Engineer: The target is kelch-like protein 15 from Dasyuridae, possibly a single domain of it: MEGDVQRFTSSNHDASVSAGFRALYDRGLLLDVTLVIDEQQFRAHKVLLATQSDYFKKMFTTESQEGEQKPIPLHDLTATAFNHLLKFMYFGYIELSMNTVYEILQGAINIKLKEVVNFCCSFLLSKISLENSGEILKFLDEFGVNMEGAREKLFS

The starting minibinder is: SRKMRKKRVRRLTKKAKEGFEEFKEKVKNDDGTDDNGFEILFFAVALLAMIIKLILEAQELGLEKETKELKELLEETKETVKNFGQ

Predicted structure:
């Protein structure tokens, strides 16, 4: 019967693809973009960044790029934050502490990593106390992190 | 004036309690989507920031009743956030 088609589906395809990108990253293979933050360089795969971040998706699909030879400066985040965010995009984990959470949160908002924003907020909410309240309030005031502003960056 | 500041803190303490009730309703109505979870967490951040600011001002003004109520509200809000994140 010519209409009899049987589909076979891999049970580990998603994990295999992710592991493939991590292996290429660890070996420095097929890297096609250089990002510069605070005079530090980060090499990566455009396609991986675009799948993980709508900020990079827009950057790499709607604006002309003359190839990987031109380092792309990123502003409004720190190299420390981007190092953590880049690892999240490739490896799926983020490590947070009171020493790093603010710059990671700001960076995650700026490059539209919603899940990291949620992790940072949950971390801050679990640690908030009268003793650190001034520090948290200063962050909210100084960097303009509020419900409307952060939402607009993440969902526009 | 100190009298006007006390009146403002008392009014805002009442609003913070209303905000906590609204927060609980948002958590109750959570649909599990990333967008909804994000909105709830940011509402919680704004609510906690308001409560903390009011505690500090209530303490400065010697408003012992409001200070106690706001500290209780702070702990209830933190507990609700902790349970939401599970």
């Amino acid at each position: 019967m010519e209409g009899d088609v049987q589909r076979f589906t891999s049970s580990n395809h998603d994990a295999s693809v992710s592991a493939g990108f991590r292996a290429l990253y660890d070996r420095g293979l097929l890297l096609d973009v250089t990002l510069v933050i605070d005079e530090q360089q980060f090499r990566a795969h455009k396609v991986l960044l675009a799948t993980q971040s709508d900020y990079f998706k827009k950057m790499f699909t709607t604006e002309s790029q003359e190839g990987e030879q031109k380092p792309i400066p990123l502003h409004d985040l720190t190299a420390t934050a981007f190092n953590h965010l880049l690892k999240f995009m490739y490896f799926g984990y983020i490590e947070l502490s009171m020493n790093t959470v603010y710059e990671i949160l700001q960076g995650a908002i700026n490059i539209k990593l919603k899940e990291v924003v949620n992790f940072c907020c949950s971390f801050l909410l679990s640690k908030i106390s009268l003793e650190n309240s001034g520090e948290i309030l200063k962050f909210l005031d100084e960097f303009g992190v509020n419900m409307e502003g952060a939402r607009e960056k993440l969902f526009s | 004036s100190r009298k006007m500041r006390k009146k403002r803190v008392r009014r805002l303490t009442k609003k913070a309690k209303e905000g906590f009730e609204e927060f609980k309703e948002k958590v109750k109505n959570d649909d599990g989507t990333d967008d909804n979870g994000f909105e709830i967490l940011f509402f919680a951040v704004a609510l906690l920031a308001m409560i903390i600011k009011l505690i500090l001002e209530a303490q400065e003004l010697g408003l012992e009743k409001e200070t106690k109520e706001l500290k209780e509200l702070l702990e209830e809000t933190k507990e609700t956030v902790k349970n939401f994140g599970q």

Analyst: Every structure and binding outcome here is computed rather than measured.

Engineer: The first round puts E39W in the binder's second helix, where Glu39 has no steady target contact. What happens?

Analyst: Predicted binding is about the same, so the starting design stays. Trp39 rests against target Met147 and Arg151, and binder Ile52 gains target Ser129, without evident benefit.

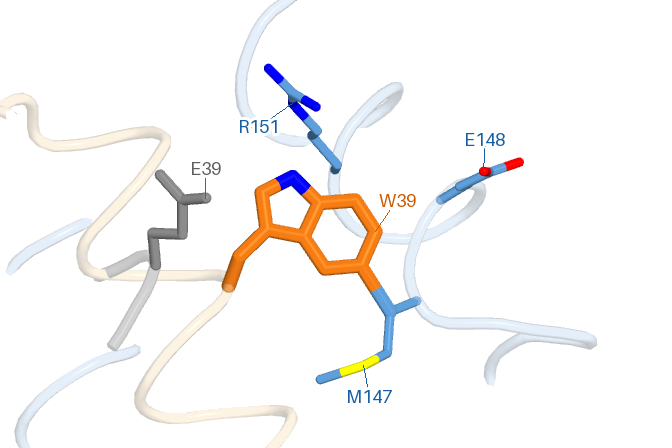
E39W beside target Met147, Glu148 and Arg151, with the old side chain gray, the new one orange and target residues blue. Only one of the repeated predictions is pictured each time, with dashes for its possible hydrogen bonds; the text goes by what most predictions agree on, which may be fewer bonds.

Engineer: And L48Y? Binder Leu48 sits against target Leu125 and Ile128.

Analyst: That is expected to be a weaker binder. The model cannot place it confidently, though tyrosine may be too bulky and polar for this aliphatic patch.

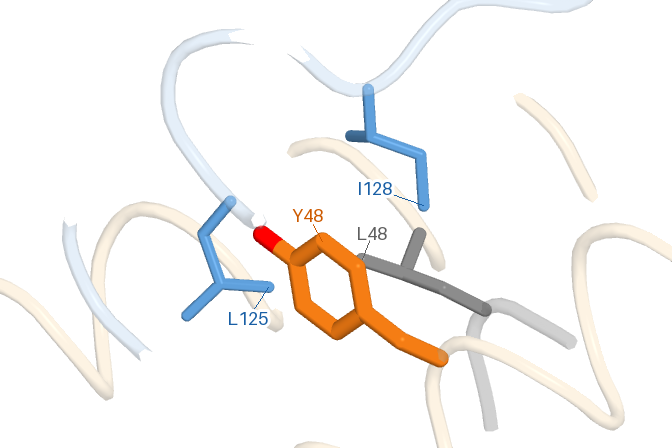
L48Y with target Leu125 and Ile128.

Engineer: What about E39Y with A49S? Binder Glu39 has no steady partner, and Ala49 grazes target Leu137.

Analyst: A weaker binder is expected, with no reliable pose. Serine may suit a hydrophobic neighbor poorly, but either mutation could be responsible.

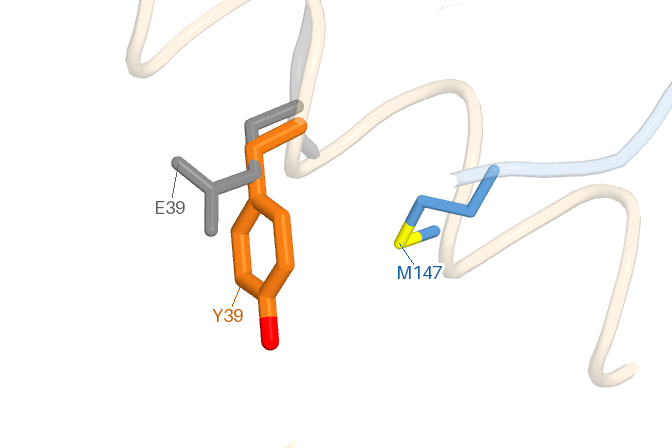
E39Y laid onto the earlier design's pose, with target Met147.

Engineer: Suppose E39A at that free position accompanies K53M, where binder Lys53 just reaches target Leu137.

Analyst: The pair is also expected to be a weaker binder. Its placement is uncertain, so contacts offer no explanation.

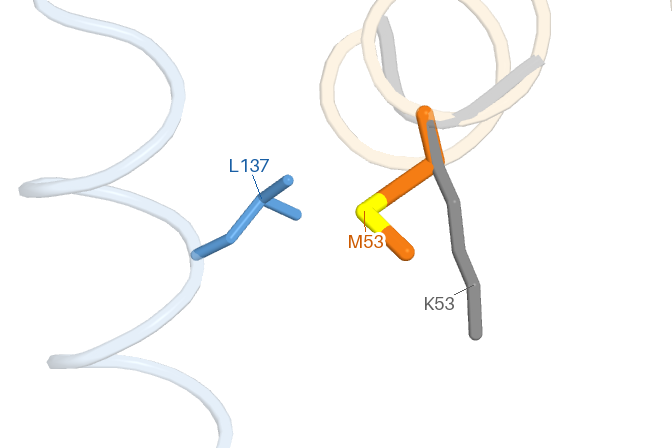
K53M laid onto the earlier design's pose, with target Leu137.

Engineer: Binder Asp35 lies against target Phe155. How does D35W fare?

Analyst: It is predicted to bind more weakly, and no dependable pose emerges. Pairing aromatic rings sounds attractive, but tryptophan may not fit here.

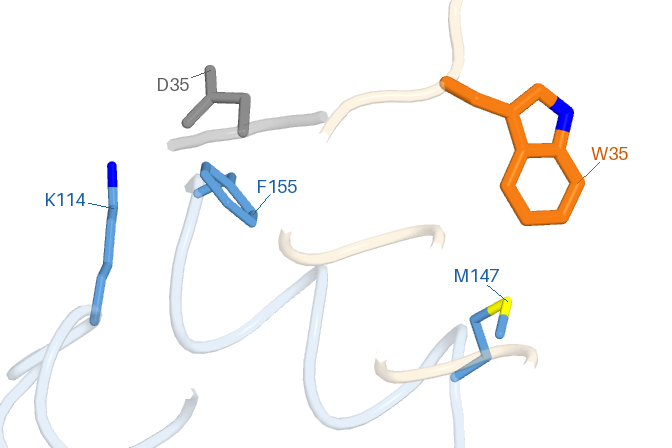
D35W laid onto the earlier design's pose, with target Lys114, Met147 and Phe155.

Engineer: What of L41F with K53F? Binder Leu41 contacts target Asn118, while Lys53 brushes target Leu137.

Analyst: Expect a weaker binder, without a trustworthy arrangement. Added bulk on the second helix may hinder docking, though neither ring can be blamed alone.

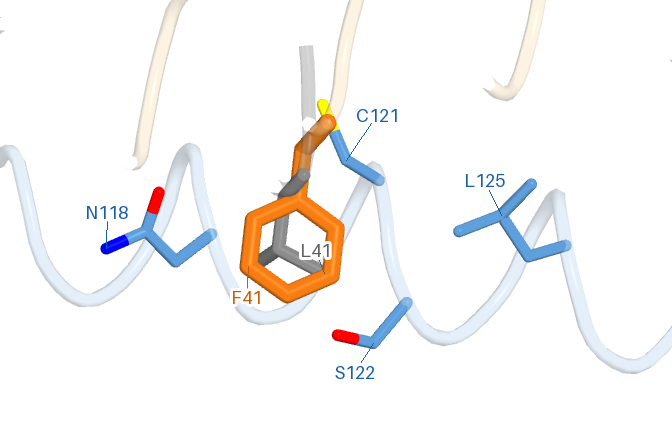
L41F with target Asn118, Cys121, Ser122 and Leu125.

Engineer: This round pairs D35E with L74P. Binder Asp35 touches target Phe155, and Leu74, in the binder's third helix, grazes target Leu130.

Analyst: Expected binding hardly changes, so neither is kept. Glu35 retains target Phe155 and forms a salt bridge with target Arg151, while Pro74 has no steady contact. Proline's tendency to disrupt helices could offset a gain from the bridge.

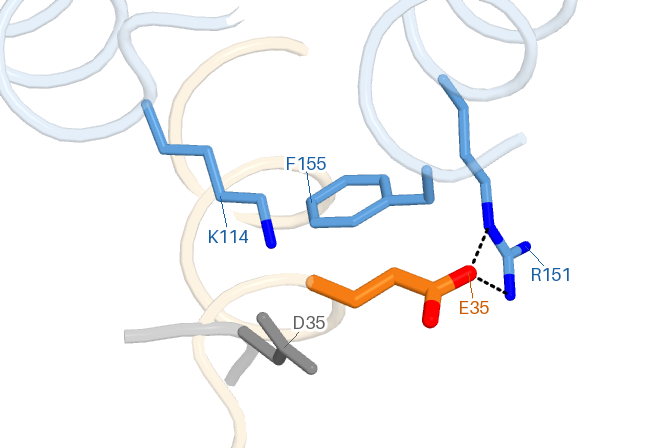
D35E with target Lys114, Arg151 and Phe155.

Engineer: And E21K with D34F? Neither Glu21, in the binder's first helix, nor Asp34, in its second, steadily touches the target.

Analyst: Together they are expected to make a weaker binder. With no confident placement, the cause remains unclear.

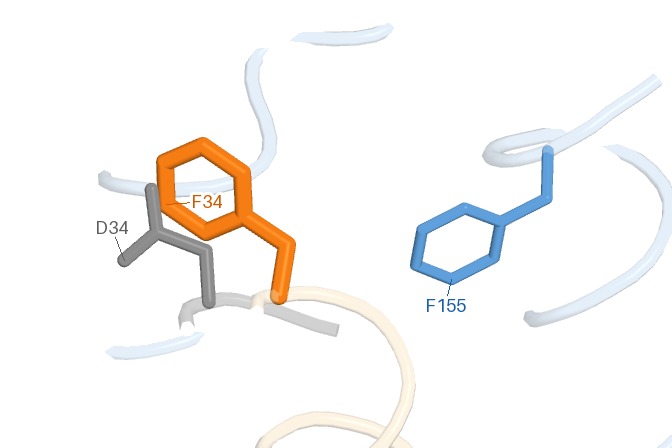
D34F laid onto the earlier design's pose, with target Phe155.

Engineer: Binder Ala44 only skims target Leu125. What does A44L do?

Analyst: It weakens predicted binding and leaves the pose uncertain. Perhaps this position needs a small side chain for the helix to approach closely.

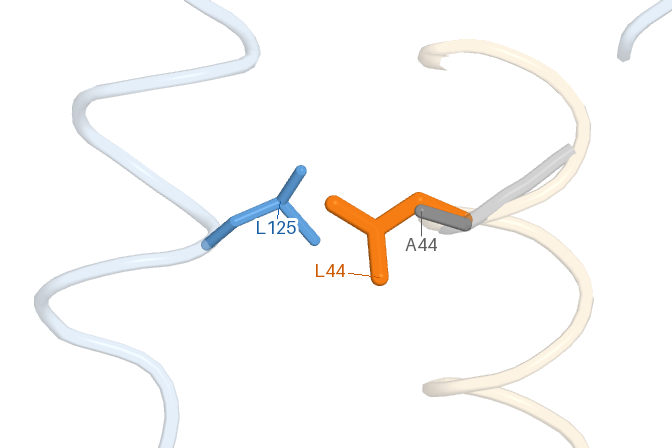
A44L laid onto the earlier design's pose, with target Leu125.

Engineer: Binder Phe42 lies against target Met147. What does F42T do?

Analyst: This is expected to be a far stronger binder, and it becomes the best design so far. Thr42 still touches target Met147, but the pose shifts. Binder Asp34 gains target Glu115 and a backbone hydrogen bond to target Asn118, and binder Leu41 gains target Ser122. Binder Phe38 leaves target Leu154 and Phe155. Removing the large ring plausibly lets the helix settle into a better fit.

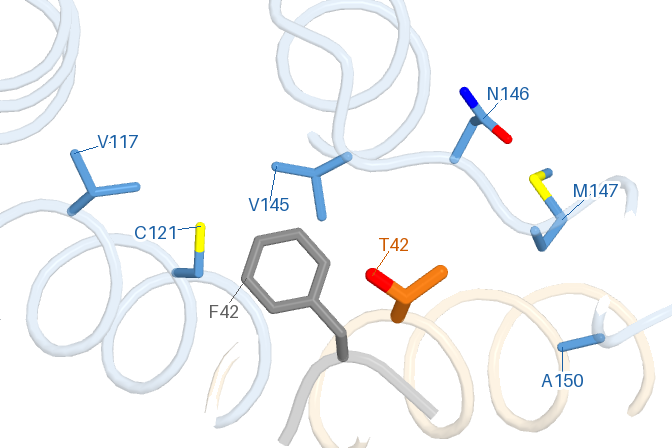
F42T with target Val117, Cys121, Val145, Asn146, Met147 and Ala150.

Engineer: On that design, what about I52Y with L74Y? Binder Ile52 contacts target Ile128, Leu130 and Ser133, and binder Leu74 grazes target Ile128.

Analyst: A far weaker binder is expected. Tyr52 contacts target Ile128 and Ser129, while Tyr74 still only grazes Ile128. The binder shifts, separating its Leu41, Leu48 and Ile55 from target Ser122, Ile128 and Leu130, respectively. Crowding at position 52 is plausible, though the mutations are not separated.

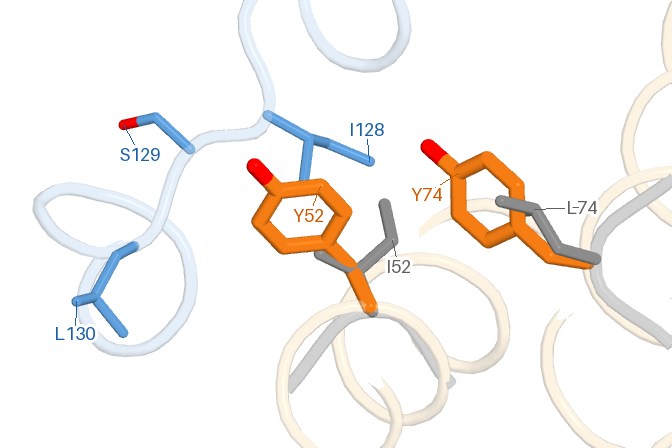
I52Y and L74Y, with the old binder laid onto the new pose beside target Ile128, Ser129 and Leu130.

Engineer: How about I55V, where binder Ile55 meets target Leu130?

Analyst: It is expected to be a much weaker binder than the best design so far. Val55 still meets Leu130, so the contacts don't explain the size of the drop. Isoleucine's extra carbon may give a snugger fit.

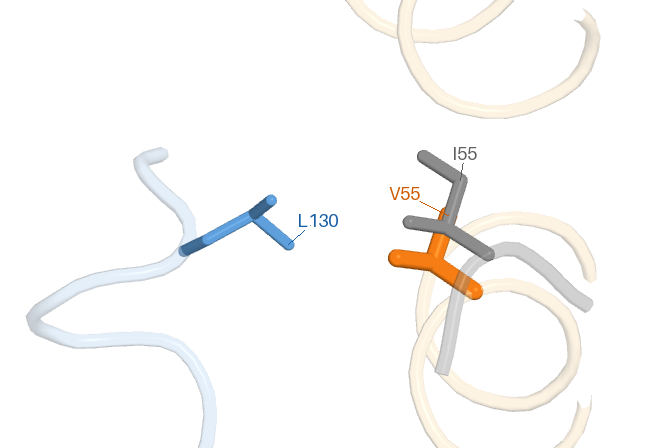
I55V with target Leu130.

Engineer: Binder Met50 rests on target Phe155. What follows from M50R?

Analyst: The prediction is a weaker binder. Arg50 has no steady target contact, and the pose moves. Binder Phe38 gains target Arg151, Leu154 and a backbone hydrogen bond to Asn118. However, binder Leu41 loses target Ser122, and binder Leu48 loses target Leu125 and Ile128. A charged side chain probably replaces methionine's hydrophobic contact poorly.

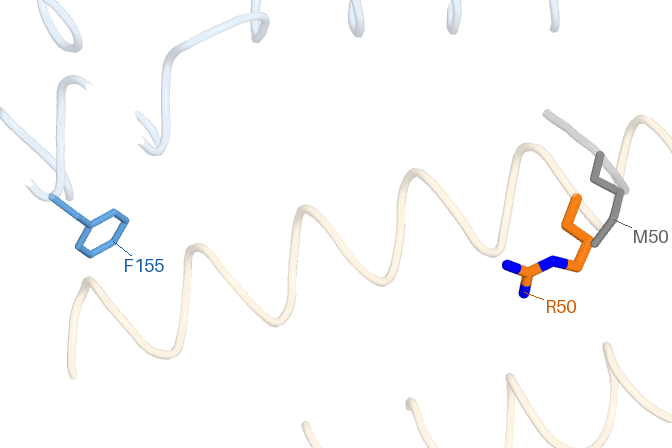
M50R with target Phe155.

Engineer: This round combines V45A and Q59M. Binder Val45 touches target Leu125, and binder Gln59 has no steady partner.

Analyst: The pair is expected to be a stronger binder and becomes the best design so far. Ala45 keeps target Leu125 and adds Met147, while binder Met59 only brushes target Leu130. The smaller alanine may let the helix sit closer, though the gain belongs to the pair.

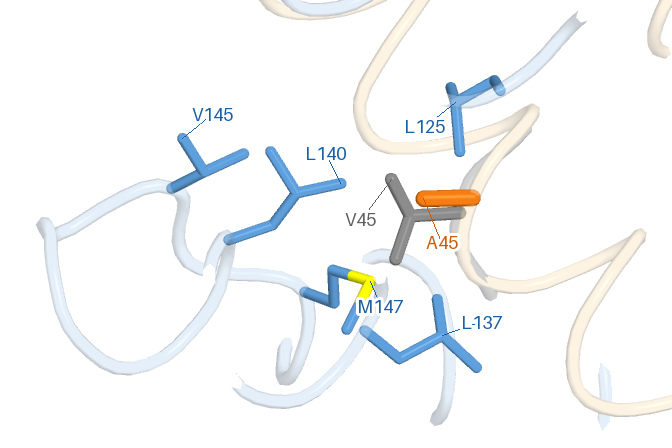
V45A with target Leu125, Leu137, Leu140, Val145 and Met147.

Engineer: What about adding E39Q and M50F? Binder Glu39 still lacks a steady contact, and Met50 rests on target Phe155.

Analyst: Predicted binding stays level, so neither is carried forward. Gln39 finds no steady partner, and Phe50 keeps target Phe155. Alongside the arginine result, this suggests position 50 needs hydrophobic character more than one particular shape.

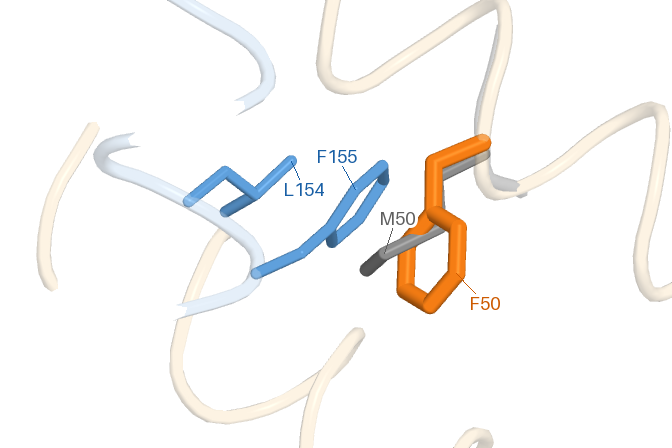
M50F with target Leu154 and Phe155.

Engineer: And L41V with M59K? Binder Leu41 contacts target Asn118 and Ser122, while binder Met59 skims target Leu130.

Analyst: It is expected to bind about equally well, and the best design so far stands. Val41 contacts target Cys121 instead, and Lys59 still skims target Leu130. This hints that methionine at 59 matters little, unless the two effects cancel.

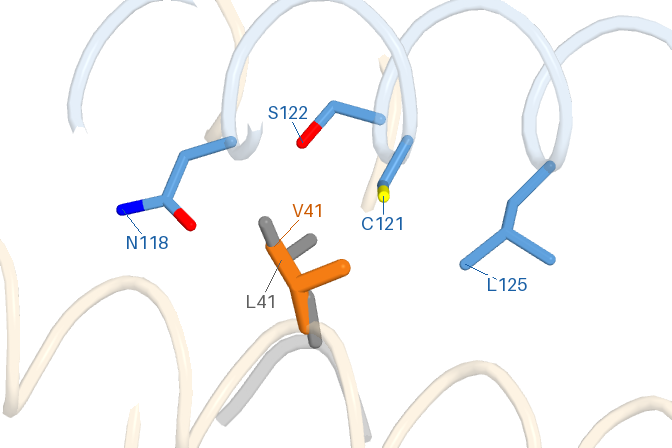
L41V with target Asn118, Cys121, Ser122 and Leu125.

Engineer: What do M4K and E64D do? Met4 and Glu64, in the binder's first and third helices, make no steady target contact.

Analyst: Expected binding is essentially unchanged, and neither is kept. The new residues also lack steady contacts, which probably explains it.

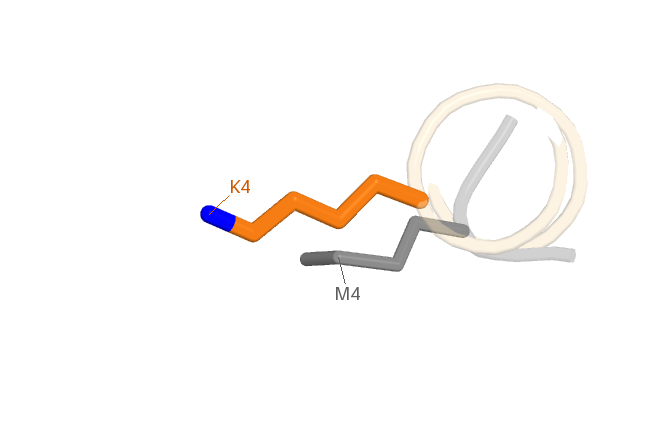
M4K, with no target residue close enough to be drawn.

Engineer: Which design comes out best overall?

Analyst: The one carrying F42T, V45A and Q59M, which has a confidently predicted interface and is expected to be a far stronger binder than the start: SRKMRKKRVRRLTKKAKEGFEEFKEKVKNDDGTDDNGFEILTFAAALLAMIIKLILEAMELGLEKETKELKELLEETKETVKNFGQ

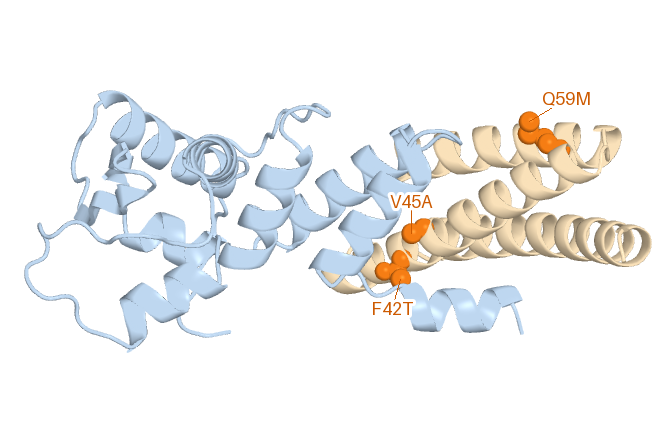
The whole final complex, with the target pale blue, the binder pale orange and side chains that differ from the start as orange spheres.

Engineer: So what does this target want from a binder?

Analyst: The predictions favor a largely hydrophobic second helix with small side chains facing target Met147, here Thr42 and Ala45. The clearest evidence is for Thr42. Farther along, they favor branched aliphatic residues: binder Leu48 against target Leu125 and Ile128, binder Ile52 against target Ile128, Leu130 and Ser133, and binder Ile55 against target Leu130. Position 50 suits methionine or phenylalanine against target Phe155.

In the final model, binder Phe38 and Leu41 extend the interface to target Val117 and Asn118. Polar contacts flank it: binder Asp35 forms a salt bridge with target Lys114, binder Asp34 has a backbone hydrogen bond to target Asn118, and Lys78, on the binder's third helix, hydrogen-bonds to the backbone of target Ile128.

The predictions disfavor large rings at binder positions 35, 42 and 48, and possibly 52, along with leucine at 44, arginine at 50 and shortening Ile55 to valine. Fit appears to count for more than added bulk.